# Substitutions in a minibinder against a DUF3990 domain protein

A tryptophan on a helix, with histidines nearby and a stretch of loop alongside, marks the site considered here. The target is a DUF3990 domain-containing protein from Pseudomonadota, and the binders are a ranked series of variants of an 81-residue minibinder. All structures and effects come from computation, and none is measured in the laboratory.

Target sequence: MNKNYEIDGTWYHGGALTSIEQIAASKIDTKLGGGELGQGFYVGNYGHEASAWARHVAEGKKPTVVELKMNNFRAASLKKHELSWLRAKEHAITIAKADTRRTHVFNVDVVAAPIVGKNFKDTPTQLKWEGTKSAAFLNSSDVNKKITKL

Starting binder: MRRPRYSSRRTVLRGGRAFYRMLKRRGGRLSYRQFYDEFFELQDRYGVSGYDAFMIYDAFFTSRNYREFIRKLRRLIRQRR

Backbone model:
């Protein structure tokens, strides 16, 4: 890989309508989420991934996607940590084994990585945002939000 | 943001049909782990790109039967630009 994950651009998050409404209202709390790379707010670069995930996790509630268009990330002076596929896989295995999907932190503002799996080719990118500086950026006017109900 | 890589129409339909049959055998459900495992199987076994693999998921979860699934998948293949 390309070592320079560009944050500015369009990212997606899928979930149930009530959760997505909070996100769209700029009430993102990076301590409430969790995933294969630990505690944080996760977004991905494929809209269909977010749509499929929303339908998978909504469990009878209205599946919904929020599009987050991020601007001026460089000016926010946040700490970005980029993971190779191999490093992301190693962390995900450790986090799963320790059962720390909702507690593990890297002590950076955003982690950029491919989605962990058997292989690397053509894998979506994920961002995990952690900490209060990230929440402030995500909830600022530099991040525009658009809801799509499914 | 990178432009998504697309698979051929034939590749997507072949992978989609196999995915449909597999998921119907499971009663239409995937665990959290299986959600991503099947994504990588579509890539490994059928050559379906990452973007197209999740497009197949969308078609499945919005369809009541096989005929509707194939119709939606064909539409999504046309519209993915």
């Amino acid at each position: 890989m390309n070592k320079n994950y560009e944050i500015d651009g369009t990212w997606y998050h899928g979930g149930a309508l009530t959760s997505i409404e909070q996100i769209a209202a700029s009430k993102i709390d990076t301590k409430l989420g969790g995933g294969e790379l630990g505690q944080g707010f996760y977004v991905g670069n494929y809209g269909h991934e977010a749509s499929a995930w929303a339908r998978h996790v909504a469990e009878g509630k209205k599946p919904t996607v929020v599009e987050l268009k991020m601007n001026n990330f460089r000016a926010a002076s946040l700490k970005k940590h980029e993971l190779s596929w191999l490093r992301a896989k190693e962390h995900a295995i450790t986090i799963a084994k320790a059962d720390t999907r909702r507690t593990h932190v890297f002590n950076v503002d955003v982690v950029a990585a491919p989605i962990v799996g058997k292989n690397f080719k053509d894998t979506p990118t994920q961002l995990k945002w952690e900490g209060t500086k990230s929440a402030a950026f995500l909830n600022s006017s530099d991040v525009n939000k658009k809801i799509t109900k499914l | 943001m990178r432009r998504p890589r697309y698979s051929s129409r034939r590749t997507v339909l072949r992978g989609g049909r196999a995915f449909y049959r597999m998921l119907k055998r499971r009663g239409g459900r995937l665990s959290y782990r299986q959600f991503y495992d099947e994504f990588f199987e579509l890539q490994d076994r059928y050559g379906v790109s990452g973007y197209d693999a999740f497009m197949i998921y969308d078609a499945f979860f919005t369809s009541r039967n096989y005929r509707e699934f194939i119709r939606k998948l064909r539409r999504l293949i046309r519209q993915r630009r």

The starting binder lays helices 2 and 3 against the target's helix around Trp53 and its loop from Ile115 to Pro124. Each trial makes one substitution in the template, meaning the best binder so far, and is compared with it.

## 1. Asp58Gln

Asp58Gln, in helix 3, leaves predicted binding about the same, and the template keeps aspartate. The aspartate forms a salt bridge with target Arg55 and hydrogen bonds to target His48 and the Ala52 backbone. Glutamine simply rests against Ala52 and Arg55, while binder Tyr32 picks up target Glu36. The negative charge therefore seems dispensable in this setting.

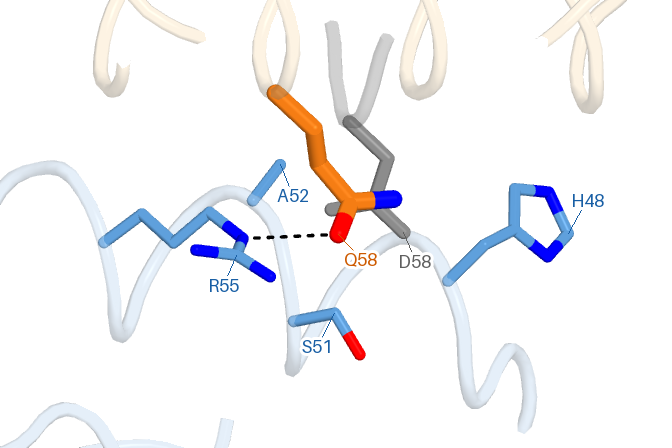
Asp58Gln, with the old side chain in gray, the new one in orange, and target His48, Ser51, Ala52 and Arg55 in blue. Here and below, any dashes link polar atoms that lie close in one sampled model; only those that persist from model to model count as bonds in the text.

## 2. Phe40Tyr

Phe40Tyr, in helix 2, gives a predicted loss and is set aside. Phenylalanine lies against Val116, Gly117 and Thr123 of the target loop, whereas the tyrosine variant cannot be placed reliably. The added hydroxyl may be costly to bury without a hydrogen-bonding partner.

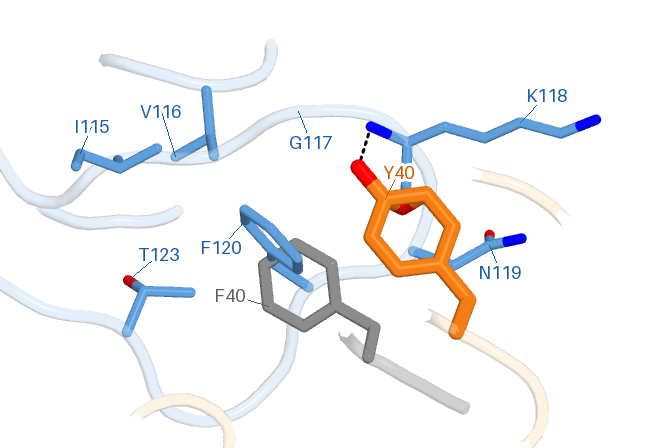
Phe40Tyr beside target loop residues Ile115 to Phe120 and Thr123.

## 3. Leu76Tyr

The predicted effect of Leu76Tyr is negative, so leucine stays. This helix 4 residue only grazes target His48, and with tyrosine the binding arrangement becomes uncertain. So slight a contact explains little, though a bulky ring might disturb the binder's own packing.

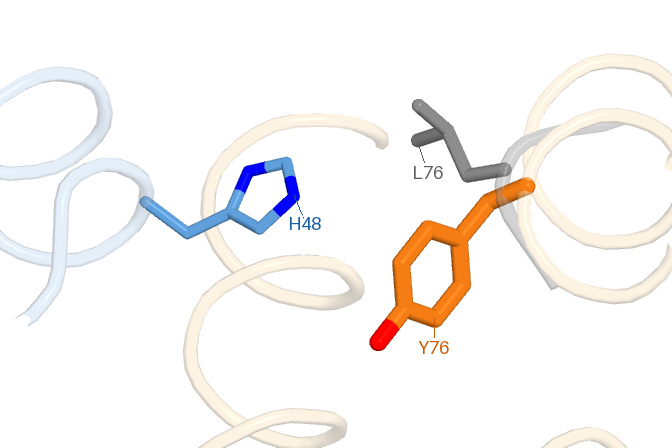
Leu76Tyr near target His48, with the variant overlaid on the template's pose.

## 4. Thr62Ala

Thr62Ala brings a large predicted gain, and the variant becomes the template. Both side chains sit against target Arg55 from helix 3, so the contacts do not account for the difference. Alanine generally suits a helix better than the β-branched threonine does, and it may steady this part of the binding face.

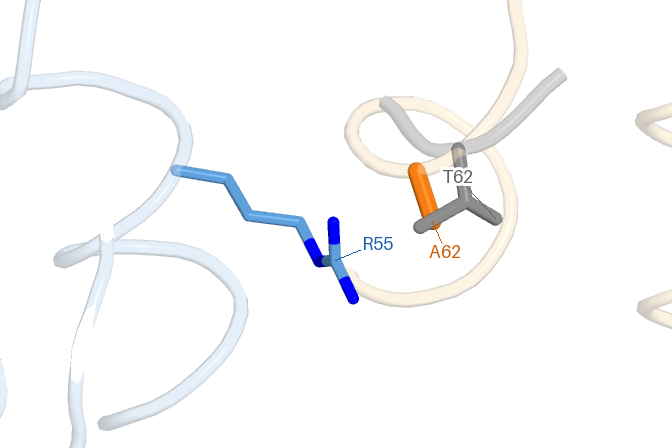
Thr62Ala next to target Arg55.

## 5. Tyr32Asp

With Tyr32Asp, in helix 2, the modelled interaction gets stronger, and the substitution joins Ala62 in the template. Tyrosine leans on target Trp53, while aspartate keeps that contact and adds a hydrogen bond to target His56. A short carboxylate is a plausible partner for a histidine ring, which may explain the gain.

Other contacts change too. Binder Pro4, Tyr36 and Phe39 now reach target Tyr46, Trp53 and Thr123, respectively, while binder Phe61 leaves target His56 and binder Ala62 leaves target Arg55.

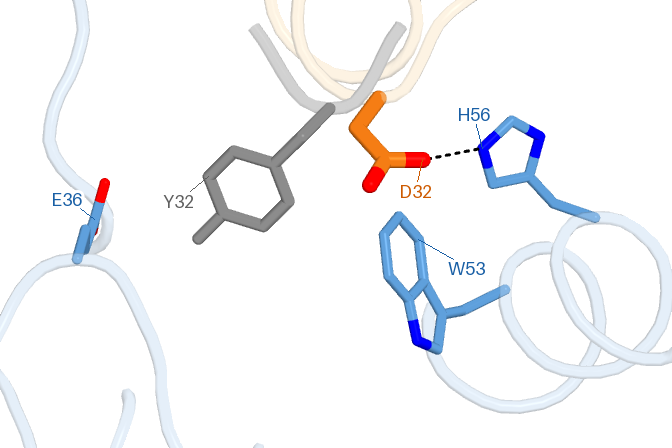
Tyr32Asp among target Glu36, Trp53 and His56.

## 6. Tyr57Met

Tyr57Met makes a far poorer predicted binder and is dropped. The helix 3 tyrosine covers target Ala52, and the methionine variant finds no dependable placement. A broad, rigid ring probably fits over the small alanine in a way that a flexible chain cannot.

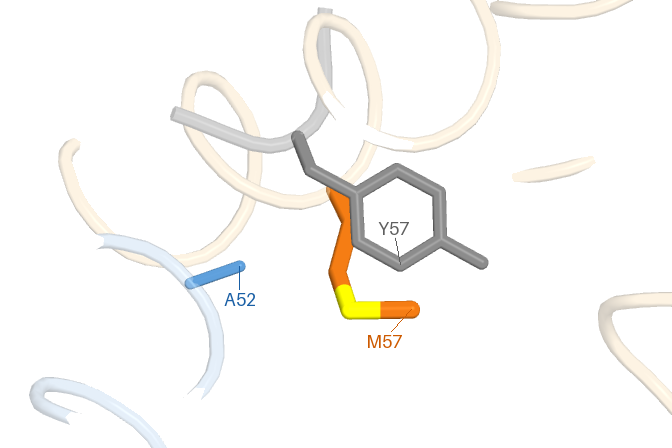
Tyr57Met facing target Ala52.

## 7. Lys72Arg

Lys72Arg is about neutral in the prediction, so the template stands. Neither residue makes a lasting contact with the target from this helix 4 position. Both are long and positively charged, so the interface presumably sees little difference.

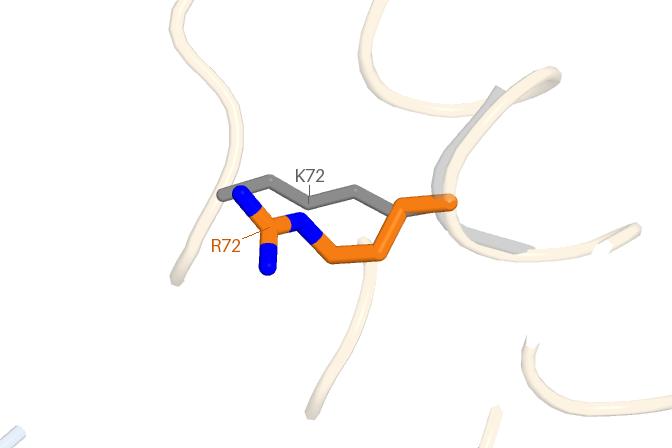
Lys72Arg, with no target residue close enough to draw.

## 8. Met1Thr

Met1Thr, at the binder's N terminus, has no appreciable predicted effect and is not carried forward. Methionine touches target Asn45, whereas threonine has no consistent partner, and the binder shifts. Binder Arg5 and Tyr36 gain target Asp122 and Phe120, respectively, and binder Asp37 forms a salt bridge with target Lys118. Meanwhile, binder Pro4, Asp32 and Phe35 lose their respective contacts with target Tyr46, Trp53 and Ala52. These exchanges may roughly cancel.

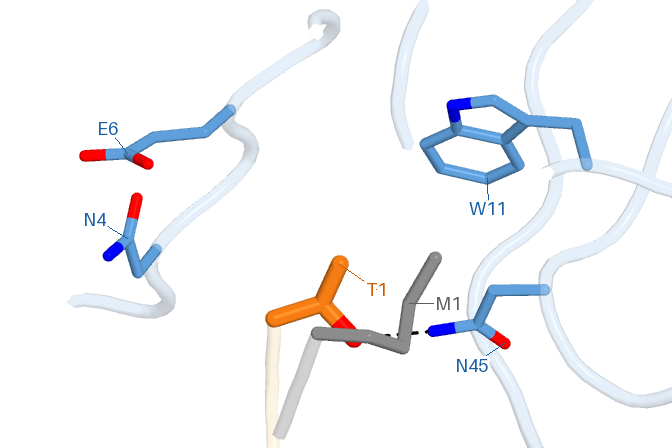
Met1Thr near target Asn4, Glu6, Trp11 and Asn45, with the old binder overlaid on the new pose.

## 9. Asp58Asn

Asp58Asn causes a large predicted loss, and aspartate remains. In this template, aspartate touches target His48 and hydrogen-bonds to it. Asparagine keeps that bond, adds another to target Arg55 and meets target Ser51 and Ala52. However, the binder moves: its Tyr36 loses the hydrogen bond to target Glu49, and its Pro4 and Asp32 part from target Tyr46 and Trp53.

Glutamine is also uncharged and is tolerated in the starting design, so charge alone is an unlikely explanation. The displacement may cost more than the new local contacts repay.

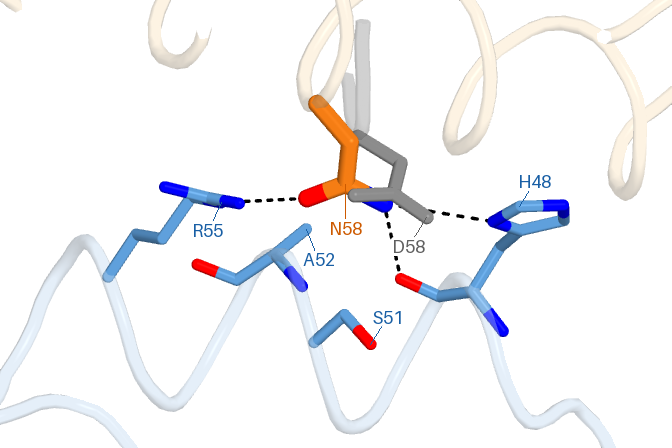
Asp58Asn with target His48, Ser51, Ala52 and Arg55.

## 10. Phe40Met

The modelled interaction gets weaker with Phe40Met, which is not kept. Phenylalanine spans target Val116, Gly117, Lys121 and Thr123, but methionine reaches only Gly117. A new contact between binder Asp37 and target Lys118 does not make up the difference. Taken with the tyrosine result, this suggests that the loop prefers a flat, wholly nonpolar ring.

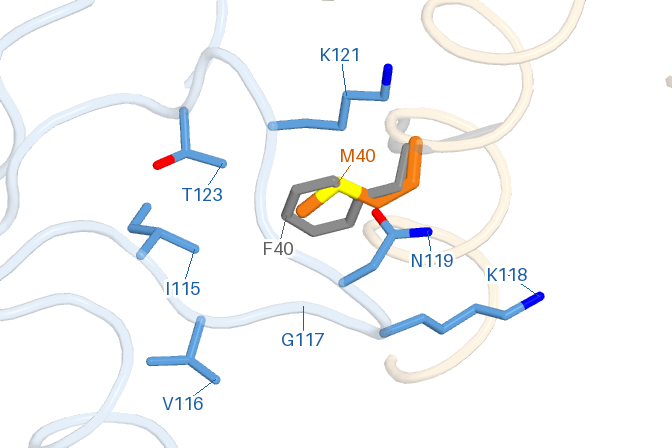
Phe40Met against target Ile115 to Asn119, Lys121 and Thr123.

## 11. Phe39Ser

Phe39Ser, in helix 2, has a strongly negative predicted effect and is discarded. The ring lies on target Thr123 and Pro124, and with serine the complex has no well-defined arrangement. Aromatic faces often stack well on proline, and a small polar side chain probably leaves that surface uncovered.

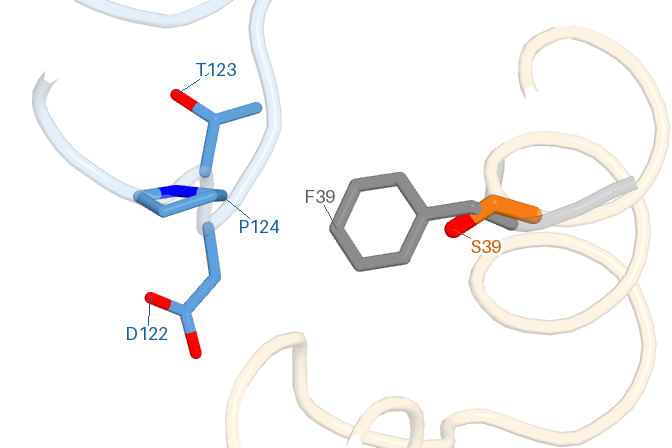
Phe39Ser by target Asp122, Thr123 and Pro124, with the variant overlaid on the template's pose.

## 12. Gly50Tyr

Gly50Tyr, in helix 3, yields a much poorer predicted binder, so glycine stays. Glycine's backbone hydrogen-bonds to target Asp122. Tyrosine instead contacts target Ile115, Gly117, Phe120 and Thr123 and bonds to the Val116 backbone.

The binder repositions, bringing its Phe40 to target Lys118 and its Tyr51 to target Thr123, with a backbone hydrogen bond from Tyr51 to target Tyr46. Binder Tyr36 loses target Glu49 and Ile115, and binder Pro4 loses target Tyr46. Glycine seems to allow a close approach that a large ring obstructs, whatever contacts the ring makes itself.

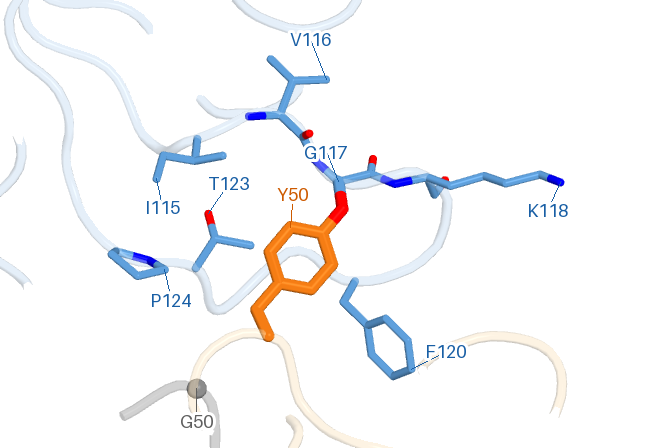
Gly50Tyr amid target Ile115 to Lys118, Phe120, Thr123 and Pro124.

## 13. Gln43Tyr

Gln43Tyr leads to a large predicted loss, and the template is unchanged. From helix 2, glutamine hydrogen-bonds to the backbone of target Asp122, while the tyrosine variant cannot be positioned with confidence. A stiff ring may be unable to follow the slender amide into that space.

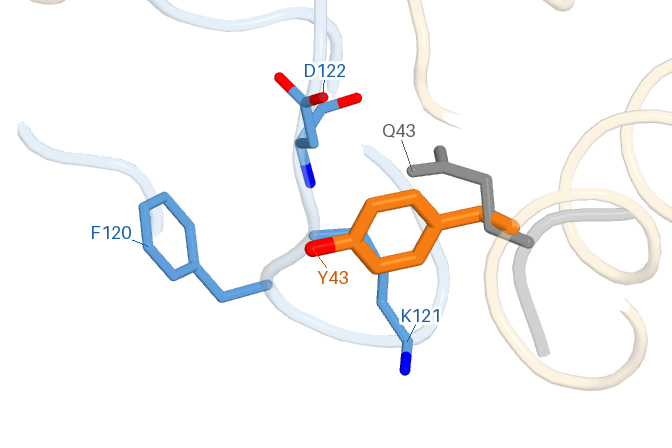
Gln43Tyr near target Phe120, Lys121 and Asp122, with the variant overlaid on the template's pose.

## 14. Glu41Trp

For Glu41Trp, also in helix 2, the predicted effect is negative, and glutamate is retained. Glutamate just brushes target Lys118, and tryptophan finds no stable contact. A weak attraction between opposite charges may be lost, although the contacts give little evidence.

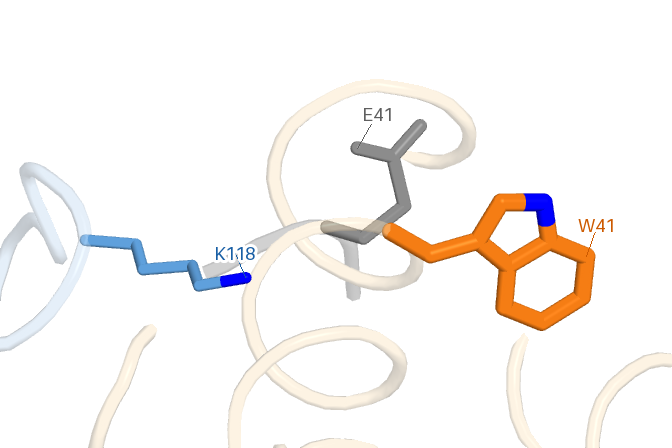
Glu41Trp beside target Lys118.

## 15. Leu30Ser

Leu30Ser, in a binder loop, makes the modelled interaction much weaker and is left behind. Either residue only skims target His56, yet the binder shifts. Its Tyr36 loses target Glu49 and Ile115, and its Phe39 trades target Pro124 for Phe120. Binder Arg5 meets target Asp122, and binder Gln43 bonds to the backbone of target Lys121. Leucine may act indirectly, by holding helix 2 in position.

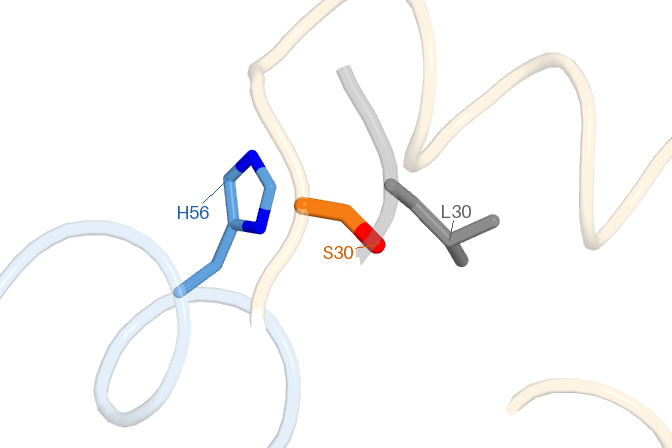
Leu30Ser close to target His56.

## 16. Phe35Tyr

Phe35Tyr produces a large predicted loss and is not adopted. This helix 2 phenylalanine nestles among target Ala52, Trp53 and His56, and no trustworthy placement emerges with tyrosine. As at binder position 40, there may be neither room nor a partner for a hydroxyl.

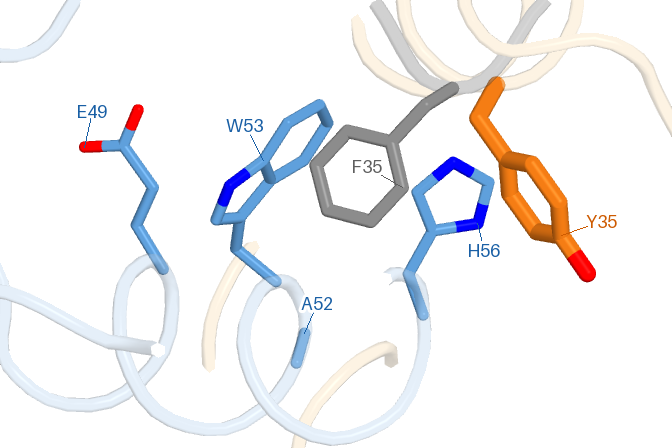
Phe35Tyr with target Glu49, Ala52, Trp53 and His56, the variant overlaid on the template's pose.

## 17. Phe69Ala

Phe69Ala gives a better predicted binder, which becomes the template. Neither side chain has a steady target partner from helix 4. Elsewhere, binder Gly50 gains a backbone-to-backbone hydrogen bond with target Asp122, and binder Ala62 regains target Arg55. Both lie in helix 3, so removing the ring may let that helix settle more closely on the target.

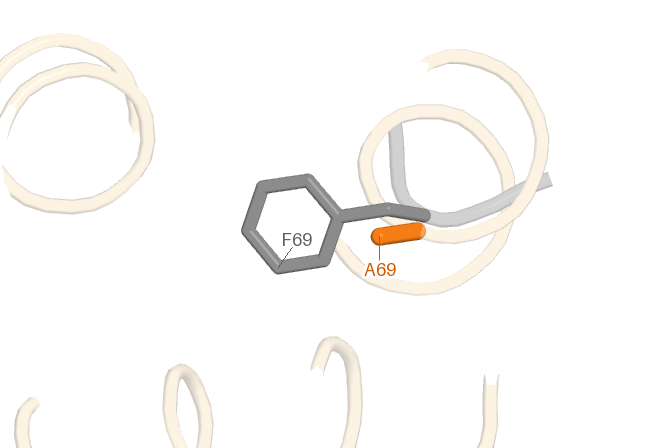
Phe69Ala, with no target residue near enough to show.

## 18. Phe35Pro

With Phe35Pro the modelled interaction gets far weaker, so phenylalanine stays. The ring that meets target Ala52, Trp53 and His56 is gone, and the binder's position becomes uncertain. Proline also lacks the backbone NH that a helix uses for hydrogen bonding, so it may distort helix 2.

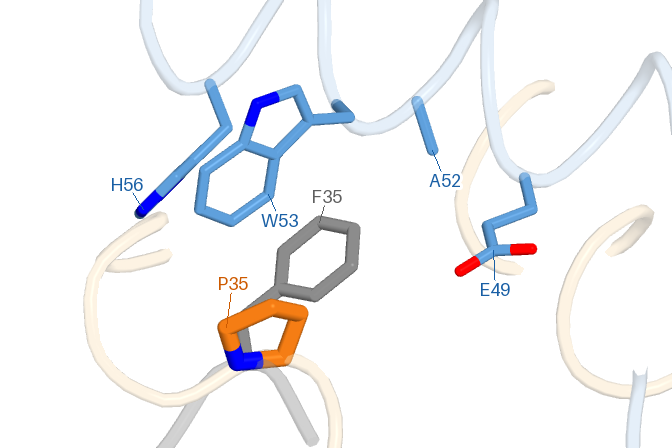
Phe35Pro opposite target Glu49, Ala52, Trp53 and His56.

## 19. Phe39Pro

Phe39Pro results in a predicted loss and is not taken forward. Proline does not maintain the ring's contacts with target Thr123 and Pro124, although binder Asp37 gains target Lys118. As with serine, the missing aromatic surface is a likely cause. The contacts do not explain why proline costs less, and the two trials use different templates.

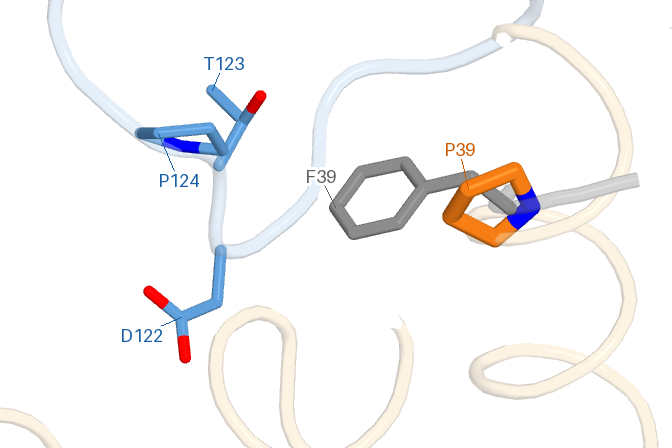
Phe39Pro alongside target Asp122, Thr123 and Pro124.

## The final design and what the target wants

The best design carries Tyr32Asp, Thr62Ala and Phe69Ala. It is a far better predicted binder than the start, and its interface is modelled with confidence.

Final binder: MRRPRYSSRRTVLRGGRAFYRMLKRRGGRLSDRQFYDEFFELQDRYGVSGYDAFMIYDAFFASRNYREAIRKLRRLIRQRR

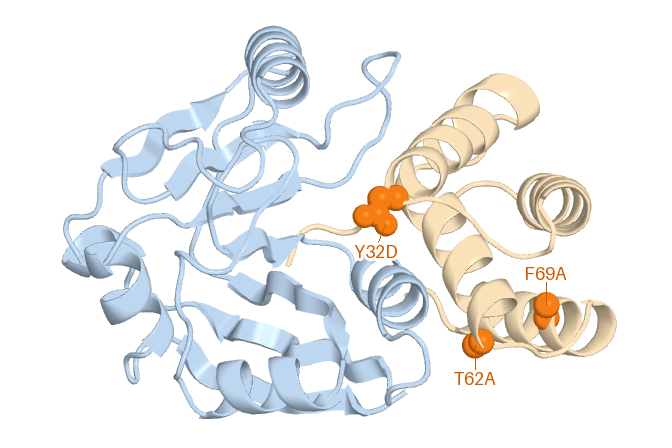
The whole final complex, with the target in pale blue, the binder in pale orange, and the substituted side chains Asp32, Ala62 and Ala69 as orange spheres.

The predictions favor an aromatic face on binder helices 2 and 3. Binder Phe35 and Tyr57 cover the target helix around Ala52, while binder Phe39 and Phe40 cover the target loop, and every replacement tried at these positions gives a predicted loss. Binder Tyr36, Tyr51, Phe54 and Phe61 extend that face but are not varied. The hydrogen bond from binder Tyr36 to target Glu49 looks worth preserving, since it disappears in several much poorer predicted binders.

Around the rings, the predictions favor aspartate at binder position 32, facing target His56, and glutamine at 43 and glutamate at 41, near the target loop. Aspartate suits binder position 58, by target His48, where glutamine is tolerated in the starting design. Small residues are preferred at binder positions 50, 62 and 69, and leucine at 30 and 76.

They disfavor hydroxyls on the rings at binder positions 35 and 40, proline at 35 or 39, serine at 30 or 39, asparagine at 58, and bulky aromatics at 41, 43, 50 or 76. Keeping both helices seated appears to matter more to predicted binding than adding contacts at any single position.